Engineer: The target is a MarR family winged helix-turn-helix transcriptional regulator from Rhizobium.

Target sequence: MAKKNKDKKKDAKRGKLSASPADIAFEVAQVARQFRTLTSRTLSDVGLYGGQEGVMTALGEEDGLTAGAIASRLGVKPPTITRTITRMEAQGLLTRKGGDDGRQTTVWLTDDGRAKLANVETSSHTVMDAAFRDLDEKQMRKLLELLQQVSDNLETALSAEG

Starting minibinder: SYNEAARKIEFALTFLGLALDFLEFKRRNEGDKEKLEKAKEETRFEFYSLILVFKMDPKYIDIAEKILS

Backbone model:
Amino acid sequence: MAKKNKDKKKDAKRGKLSASPADIAFEVAQVARQFRTLTSRTLSDVGLYGGQEGVMTALGEEDGLTAGAIASRLGVKPPTITRTITRMEAQGLLTRKGGDDGRQTTVWLTDDGRAKLANVETSSHTVMDAAFRDLDEKQMRKLLELLQQVSDNLETALSAEG
Amino acid sequence: SYNEAARKIEFALTFLGLALDFLEFKRRNEGDKEKLEKAKEETRFEFYSLILVFKMDPKYIDIAEKILS
């Protein structure tokens, strides 16, 4: 009965906190899903959705990129980036220039786009404040160290498969 | 510092959450090639955006592509 979809049947379902590896893995997955959900909500609250902040970040690093360069940086096909750019231009976040003298059209952040890009950092800060509320620097450093140690152990195990 | 550790933890958990959501979607929709290809493109967009926004090592691009494959 205690199988993959059996709700982690181990002894871990009895207490407030269990240190078993299976319970820890389950909690990591649950926290990851919660982080993604909260991030999506906070970005939506500032008028952004997935992918748009990436376009704005790319232009913030290098303004005047072609649509193709943006598509390449963000791993999407040209029609997808064209639709996204068109929508963002209608929102006043960016503008297009050129393209009528044989040169490719370039994409530029507007002042409103630059202001909205600053909101990307604010949204990240909001998620961080909610998620790590009441954890101090020592606790945060220890959490990172423990996650890194697990990662190192897994990397070693993967190398031993050779 | 606290801010650097928090940023890395936030990225890792958000990245993992995106991966888990995509893998569940893929499992539920195994028989629908068009739906899966659309989801792969949308998820790739989110992965690449996340990596860029958090200024993470380009190695995460390789990891994202393995998840999507």

Analyst: All structures and binding effects here are computed predictions that experiments would need to confirm.

Engineer: What does p.Ala6Gly/p.Ile9Val/p.Leu52Ile do to the binder? Ala6 touches the target's Met128, Ile9 its Phe132, Leu143 and Leu144, and Leu52 its Thr57 and Ala58.

Analyst: Computed binding drops sharply, with no reliable placement. Trimming hydrophobic contacts and putting glycine in a helix may both hurt.

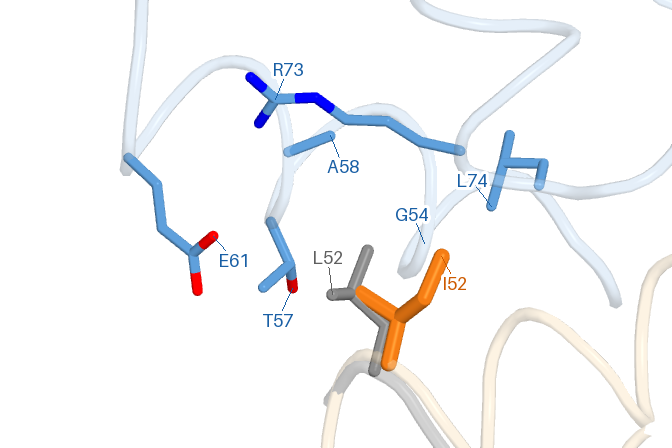
p.Leu52Ile near the target's Thr57 and Ala58, with old side chain gray, new orange and target residues blue. Dashes in these pictures mark polar contacts in a single prediction; some don't hold up in repeat predictions, and the text doesn't count them.

Engineer: And p.Tyr2Phe/p.Leu16Asn/p.Leu20Met/p.Arg44Tyr? The originals meet the target's Asp136, Glu137 and Met140, then Ala32, Ala29 and Gly75 respectively.

Analyst: Computed binding goes down. Phe2 keeps its contacts and Met20 adds the target's Arg33, but Asn16 only grazes Ala32 and Tyr44 finds no steady partner, probably costing packing.

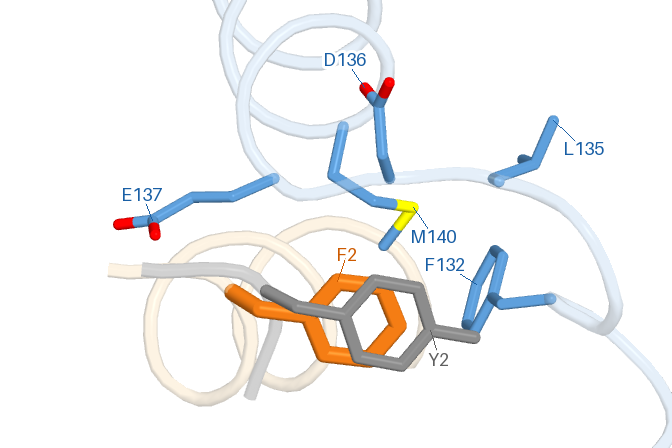
p.Tyr2Phe beside the target's Asp136, Glu137 and Met140.

Engineer: What about p.Ala6Phe/p.Ile9Arg/p.Phe45Leu/p.Tyr48Ile? Besides those first-helix sites, this alters second-helix residues: Phe45 against the target's Val55, Leu74, Val76 and Thr84, and Tyr48 against Leu74 and Gly75.

Analyst: It is far less likely to bind, by the model, and has no trustworthy pose. Arginine's charge among hydrophobic neighbours is one suspect.

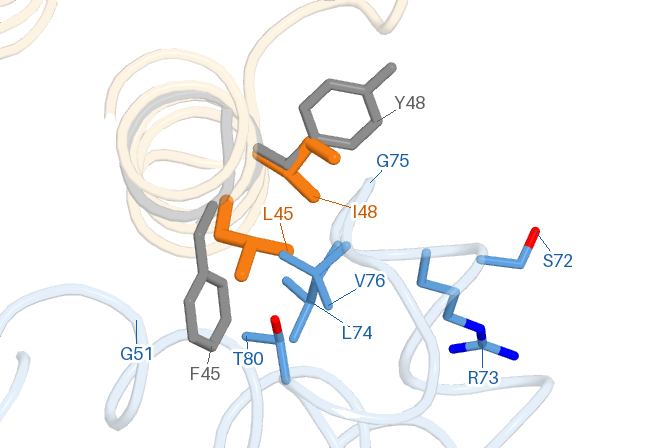
p.Phe45Leu/p.Tyr48Ile overlaid on the earlier pose, near the target's Leu74, Gly75 and Val76.

Engineer: How does p.Leu18Ser/p.Phe45Leu fare? Leu18 rests on the target's Arg36, and Phe45 in that same pocket.

Analyst: Computed binding falls. Ser18 still meets Arg36, while Leu45 loses the target's Val55, Thr80 and Thr84. Either smaller side chain could be responsible.

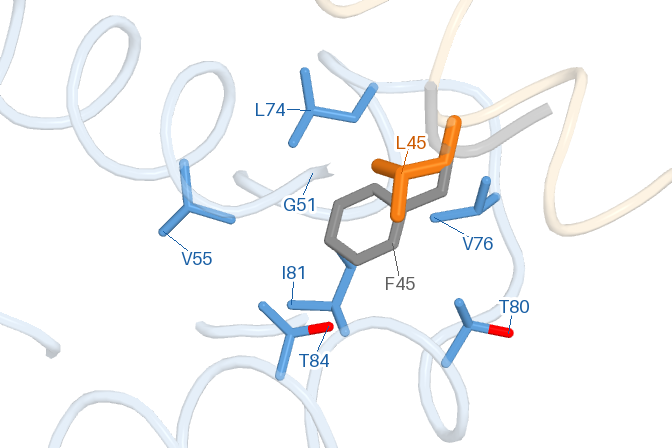
p.Phe45Leu among the target's Val55, Leu74, Val76 and Thr84.

Engineer: Consider p.Glu10Ile/p.Leu13Val/p.Arg44Leu/p.Val53Tyr. Glu10 hydrogen-bonds to the target's Ser124, Leu13 contacts its Val31, Ala32 and Phe35, Arg44 its Gly75, and Val53 its Glu53.

Analyst: The model makes binding less likely. Ile10 and Val13 gain hydrophobic contacts, but the Ser124 bond disappears, along with salt bridges to the target's Arg36 and Glu61. Those losses may outweigh the gains.

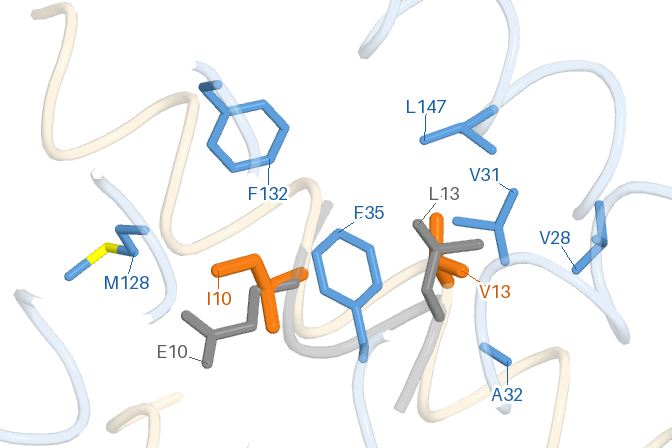
p.Leu13Val/p.Glu10Ile near the target's Val31, Phe35 and Met128.

Engineer: And p.Ile9Asp/p.Leu16Ser/p.Phe45Leu/p.Tyr48Asn? These residues cover the target's Phe132, Ala32, Val76 and Gly75, among others.

Analyst: Computed binding plunges, leaving no dependable pose. Polar replacements presumably suit these hydrophobic contacts poorly, especially aspartate at position 9.

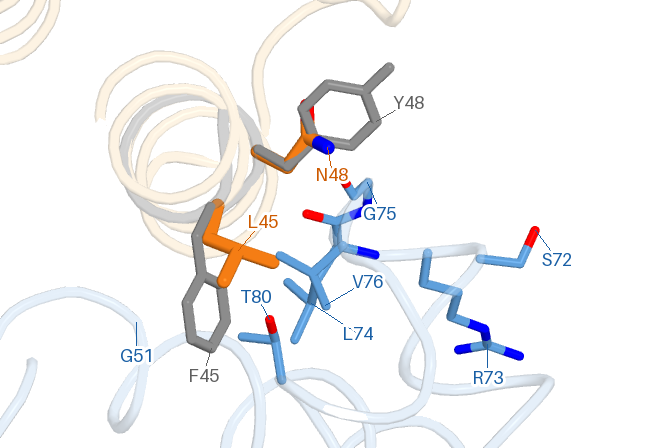
p.Phe45Leu/p.Tyr48Asn overlaid on the earlier pose, beside the target's Leu74 and Val76.

Engineer: What of p.Ala5Phe/p.Leu18His/p.Leu20Ile/p.Tyr48Phe? The originals touch the target's Leu144, Arg36, Ala29 and Leu74, respectively.

Analyst: Computed binding is essentially unchanged, so the starting design remains the current lead. Phe5 spreads toward the target's Met140, His18 hydrogen-bonds to Arg36, and Ile20 shifts to Ala25 and Val28. Phe48 keeps its contacts, suggesting the hydroxyl is dispensable.

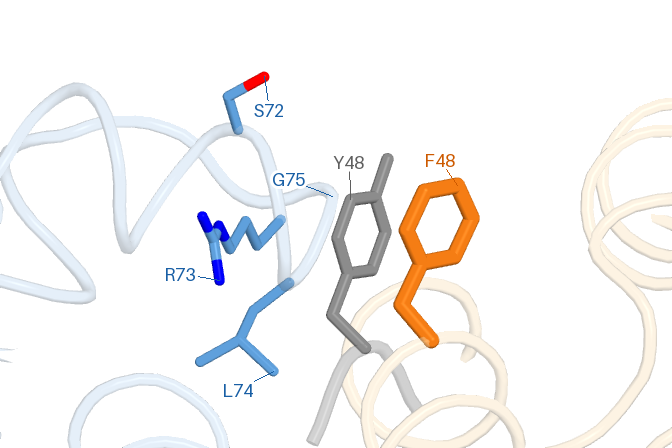
p.Tyr48Phe against the target's Leu74 and Gly75.

Engineer: Take p.Glu10His/p.Gly17Glu/p.Tyr48Asp/p.Ser49His. Glu10 lies on the target's Phe35 and Met128, and Tyr48 on its Leu74. Gly17 skims its Ala32, and Ser49 its Gly51.

Analyst: Binding becomes much less likely, by the model, with no credible placement. Enlarging small residues facing the target could cause crowding.

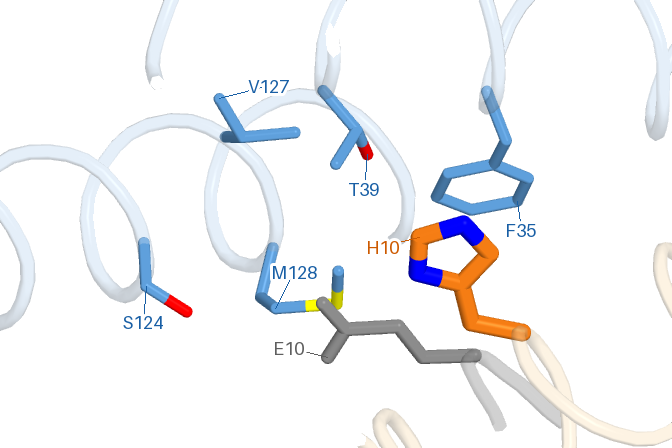
p.Glu10His near the target's Phe35, Ser124 and Met128.

Engineer: How about p.Glu10Arg/p.Leu20Val/p.Val53Arg, at the contacts with the target's Ser124, Ala29 and Glu53?

Analyst: Computed binding declines. Arg10 adds a hydrogen bond to the target's Thr39, and Arg53 pairs with its Glu53. However, binder residues 16, 18 and 20 lose packing, which may matter more.

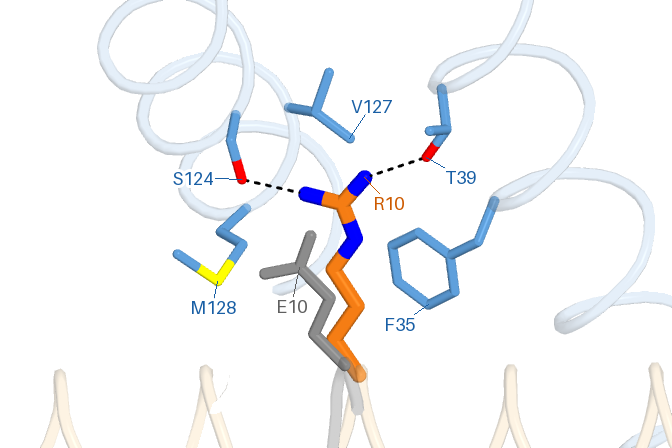
p.Glu10Arg beside the target's Phe35, Thr39 and Ser124.

Engineer: And p.Ala5Leu/p.Leu13Phe/p.Phe45Leu/p.Tyr48Arg? Ala5 meets the target's Leu144, Leu13 the patch around its Phe35, and Phe45 and Tyr48 share its Leu74.

Analyst: Computed binding goes up, making this the current lead. Leu5 reaches the target's Glu137, Met140 and Arg141, Phe13 adds Val28 and Leu147, and Leu45 keeps most pocket contacts. Arg48 hydrogen-bonds to the backbone of the target's Arg73 and Leu74. Broader packing and backbone bonding plausibly help, though neither is isolated.

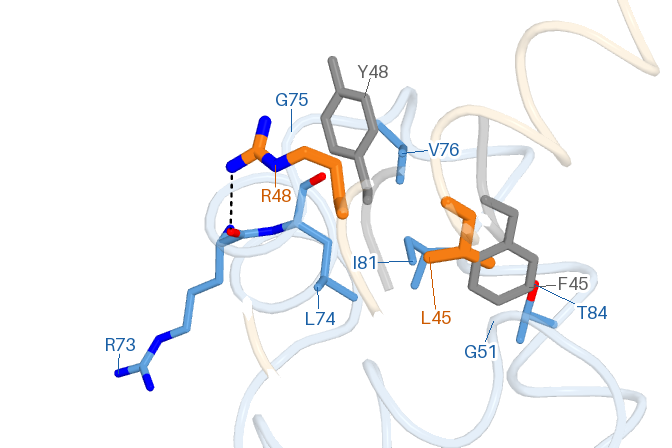
p.Phe45Leu/p.Tyr48Arg near the target's Arg73, Leu74 and Val76.

Engineer: What does p.Leu5Glu/p.Arg7Glu do? Leu5 lies across the target's Met140 and Arg141, and Arg7 on its Met128.

Analyst: It is less likely to bind, by the model. Glu7 keeps Met128 and Glu5 pairs with Arg141, but the binder's Tyr2 loses its bonds to the target's backbone. Added negative charge may unsettle this end, near the target's Asp136 and Glu137.

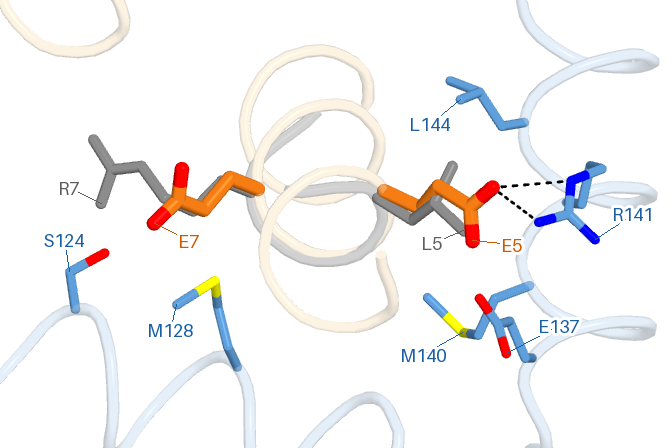
p.Leu5Glu/p.Arg7Glu near the target's Met128, Met140 and Arg141.

Engineer: Consider p.Leu45Ala/p.Ile67Met. Leu45 sits against the target's Leu74, Val76 and Thr84, while third-helix Ile67 has no steady partner.

Analyst: Computed binding rises, and this becomes the current lead. Ala45 hardly touches the target, but Met67 reaches its Leu158, and the first helix gains its Leu143, Leu147 and Ser151. Those additions may compensate for the emptier pocket.

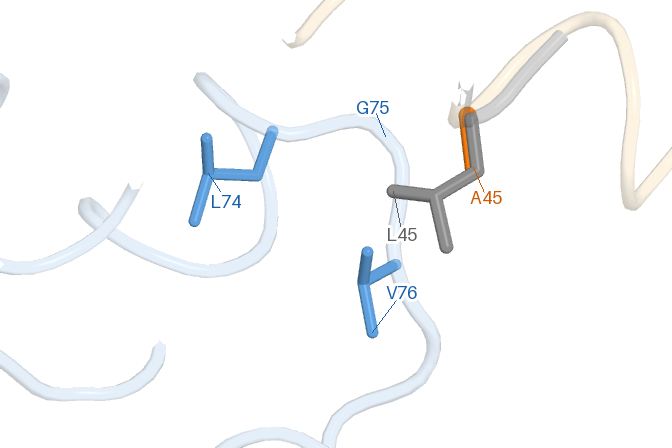
p.Leu45Ala, with the old binder overlaid on the new pose, near the target's Leu74, Gly75 and Val76.

Engineer: And p.Leu5Met/p.Gly17Ser/p.Leu20Met? Leu5 touches the target's Met140, Gly17 brushes its Ala32, and Leu20 now meets its Ala25 and Val28.

Analyst: Computed binding holds about level, and the current lead stays. Both methionines preserve the leucines' contacts, and serine seems small enough to fit.

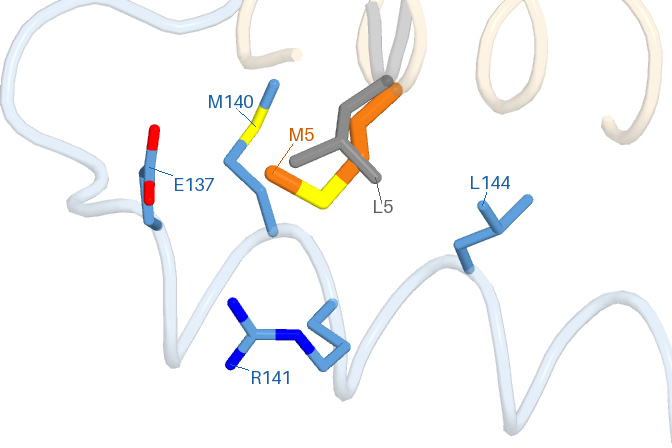
p.Leu5Met against the target's Glu137, Met140 and Arg141.

Engineer: What about p.Leu52Phe/p.Met67Leu? Leu52 contacts the target's Ala58 and Leu74, and Met67 its Leu158.

Analyst: Computed binding falls steeply. Phe52 adds the target's Thr57 and Arg73, but the binder's Arg48 loses a bond to the target's Ser72 backbone, and Leu67 loses Leu158. Crowding or lost reach could be responsible.

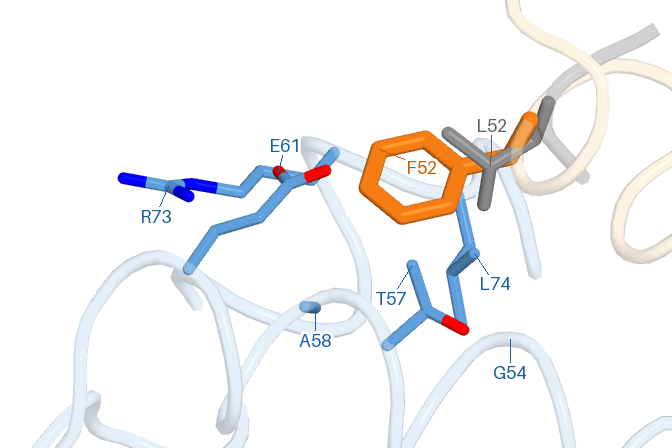
p.Leu52Phe among the target's Thr57, Ala58, Arg73 and Leu74.

Engineer: Take p.Arg7Met/p.Gly17Tyr/p.Ala45Phe/p.Lys55Ser. The first three originals graze the target's Met128, Ala32 and Val76, while loop residue Lys55 pairs with its Glu61.

Analyst: By the model, it is far less likely to bind. Met7 settles on Met128, Phe45 refills the pocket, and Tyr17 reaches the target's Arg33 and Arg36. Salt bridges to Glu61 and Arg33 vanish, the latter perhaps displaced by tyrosine's bulk.

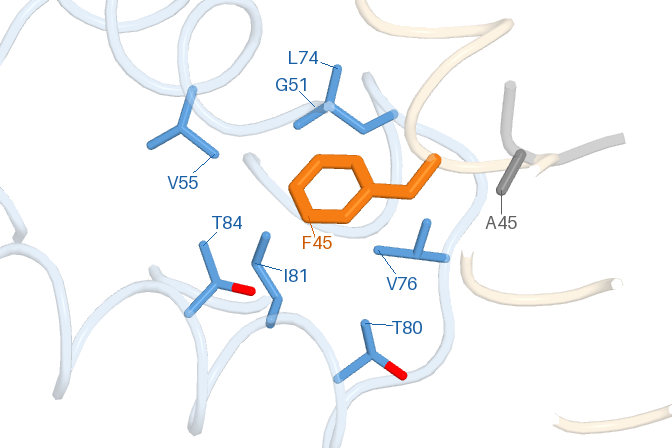
p.Ala45Phe among the target's Val55, Leu74, Val76 and Thr84.

Engineer: And p.Ile9Leu/p.Phe15Asn/p.Gly17Gln/p.Ala45His? Ile9 nestles against the target's Phe132 and Leu143, while the others brush its Ser151, Ala32 and Leu74.

Analyst: Computed binding goes down. Leu9 keeps its contacts, Gln17 presses on the target's Ala29 and Ala32, and His45 bonds to Leu74's backbone. Losing salt bridges to the target's Arg33 and Lys77 may outweigh that.

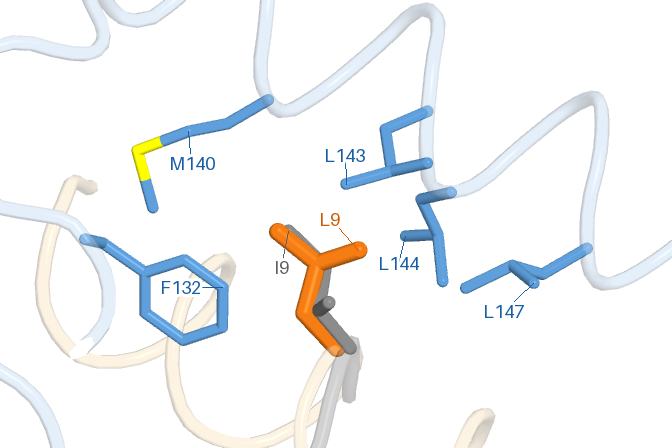
p.Ile9Leu beside the target's Phe132, Met140, Leu143 and Leu144.

Engineer: How does p.Lys8Arg/p.Glu10Met/p.Ala45Phe/p.Ile63Lys fare? The originals touch the target's Leu144, Phe35, Val76 (faintly) and Glu155.

Analyst: The model rates binding less likely. Met10 adds the target's Val127 and Met128, Phe45 enters the pocket, and Lys63 pairs with Glu155. These gains, with little lost, leave the decline unexplained.

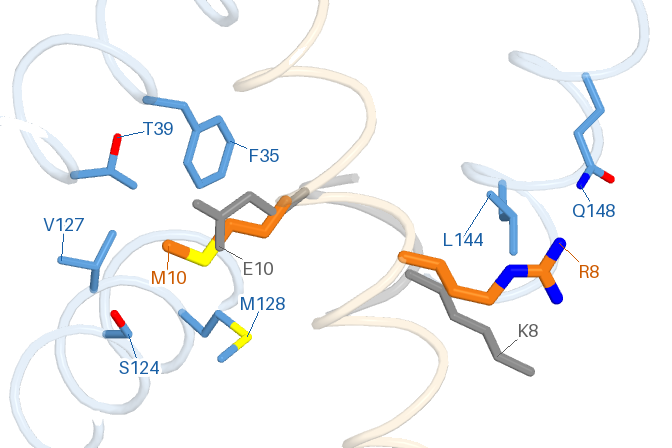
p.Glu10Met/p.Lys8Arg near the target's Phe35, Met128 and Leu144.

Engineer: And p.Glu10Met/p.Arg28Lys/p.Ala45Leu? Glu10 rests on the target's Phe35, Arg28 has no steady partner, and Ala45 skims the target's Leu74 and Val76.

Analyst: Computed binding goes up, so this becomes the current lead. Met10 covers the target's Phe35, Ser124, Val127 and Met128, Leu45 contacts Gly51, Leu74 and Val76, and Lys28 stays clear. Leucine may suit the pocket better than phenylalanine here, but the previous variant differs elsewhere too.

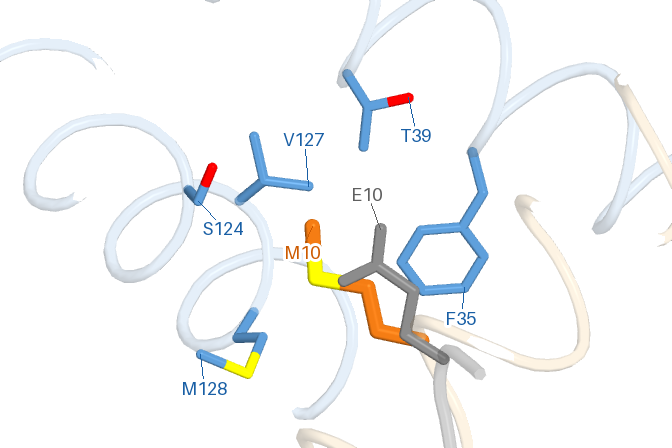
p.Glu10Met against the target's Phe35, Ser124, Val127 and Met128.

Engineer: Which design is best overall?

Analyst: That one, with a confidently modelled interface and computed binding far above the start. It carries p.Ala5Leu/p.Glu10Met/p.Leu13Phe/p.Arg28Lys/p.Phe45Leu/p.Tyr48Arg/p.Ile67Met.

Its sequence is: SYNELARKIMFAFTFLGLALDFLEFKRKNEGDKEKLEKAKEETRLEFRSLILVFKMDPKYIDIAEKMLS

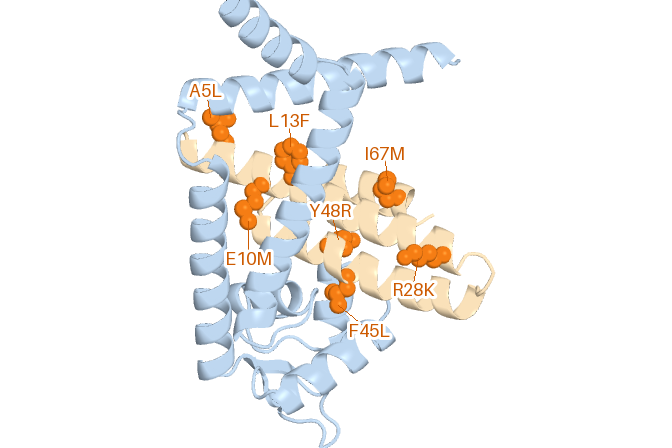
The whole final complex, target pale blue and binder pale orange, with side chains differing from the start as orange spheres.

Engineer: What does this target want from a binder?

Analyst: The predictions favor a hydrophobic face on the binder's first helix: Leu5, Ile9, Met10 and Phe13, covering the target's Phe35, Met128, Phe132, Met140 and Leu147. On the second helix, they favor leucine at 52 and leucine or alanine at 45. Polar anchors complete the interface: Tyr2 and Arg48 bond to the target's backbone, while Asp21 and Glu46 pair with its Arg36.

They disfavor charge at binder position 9, bulk at 17 and 52, and trading packing for extra salt bridges. Because every variant combines changes, each of these preferences remains an inference.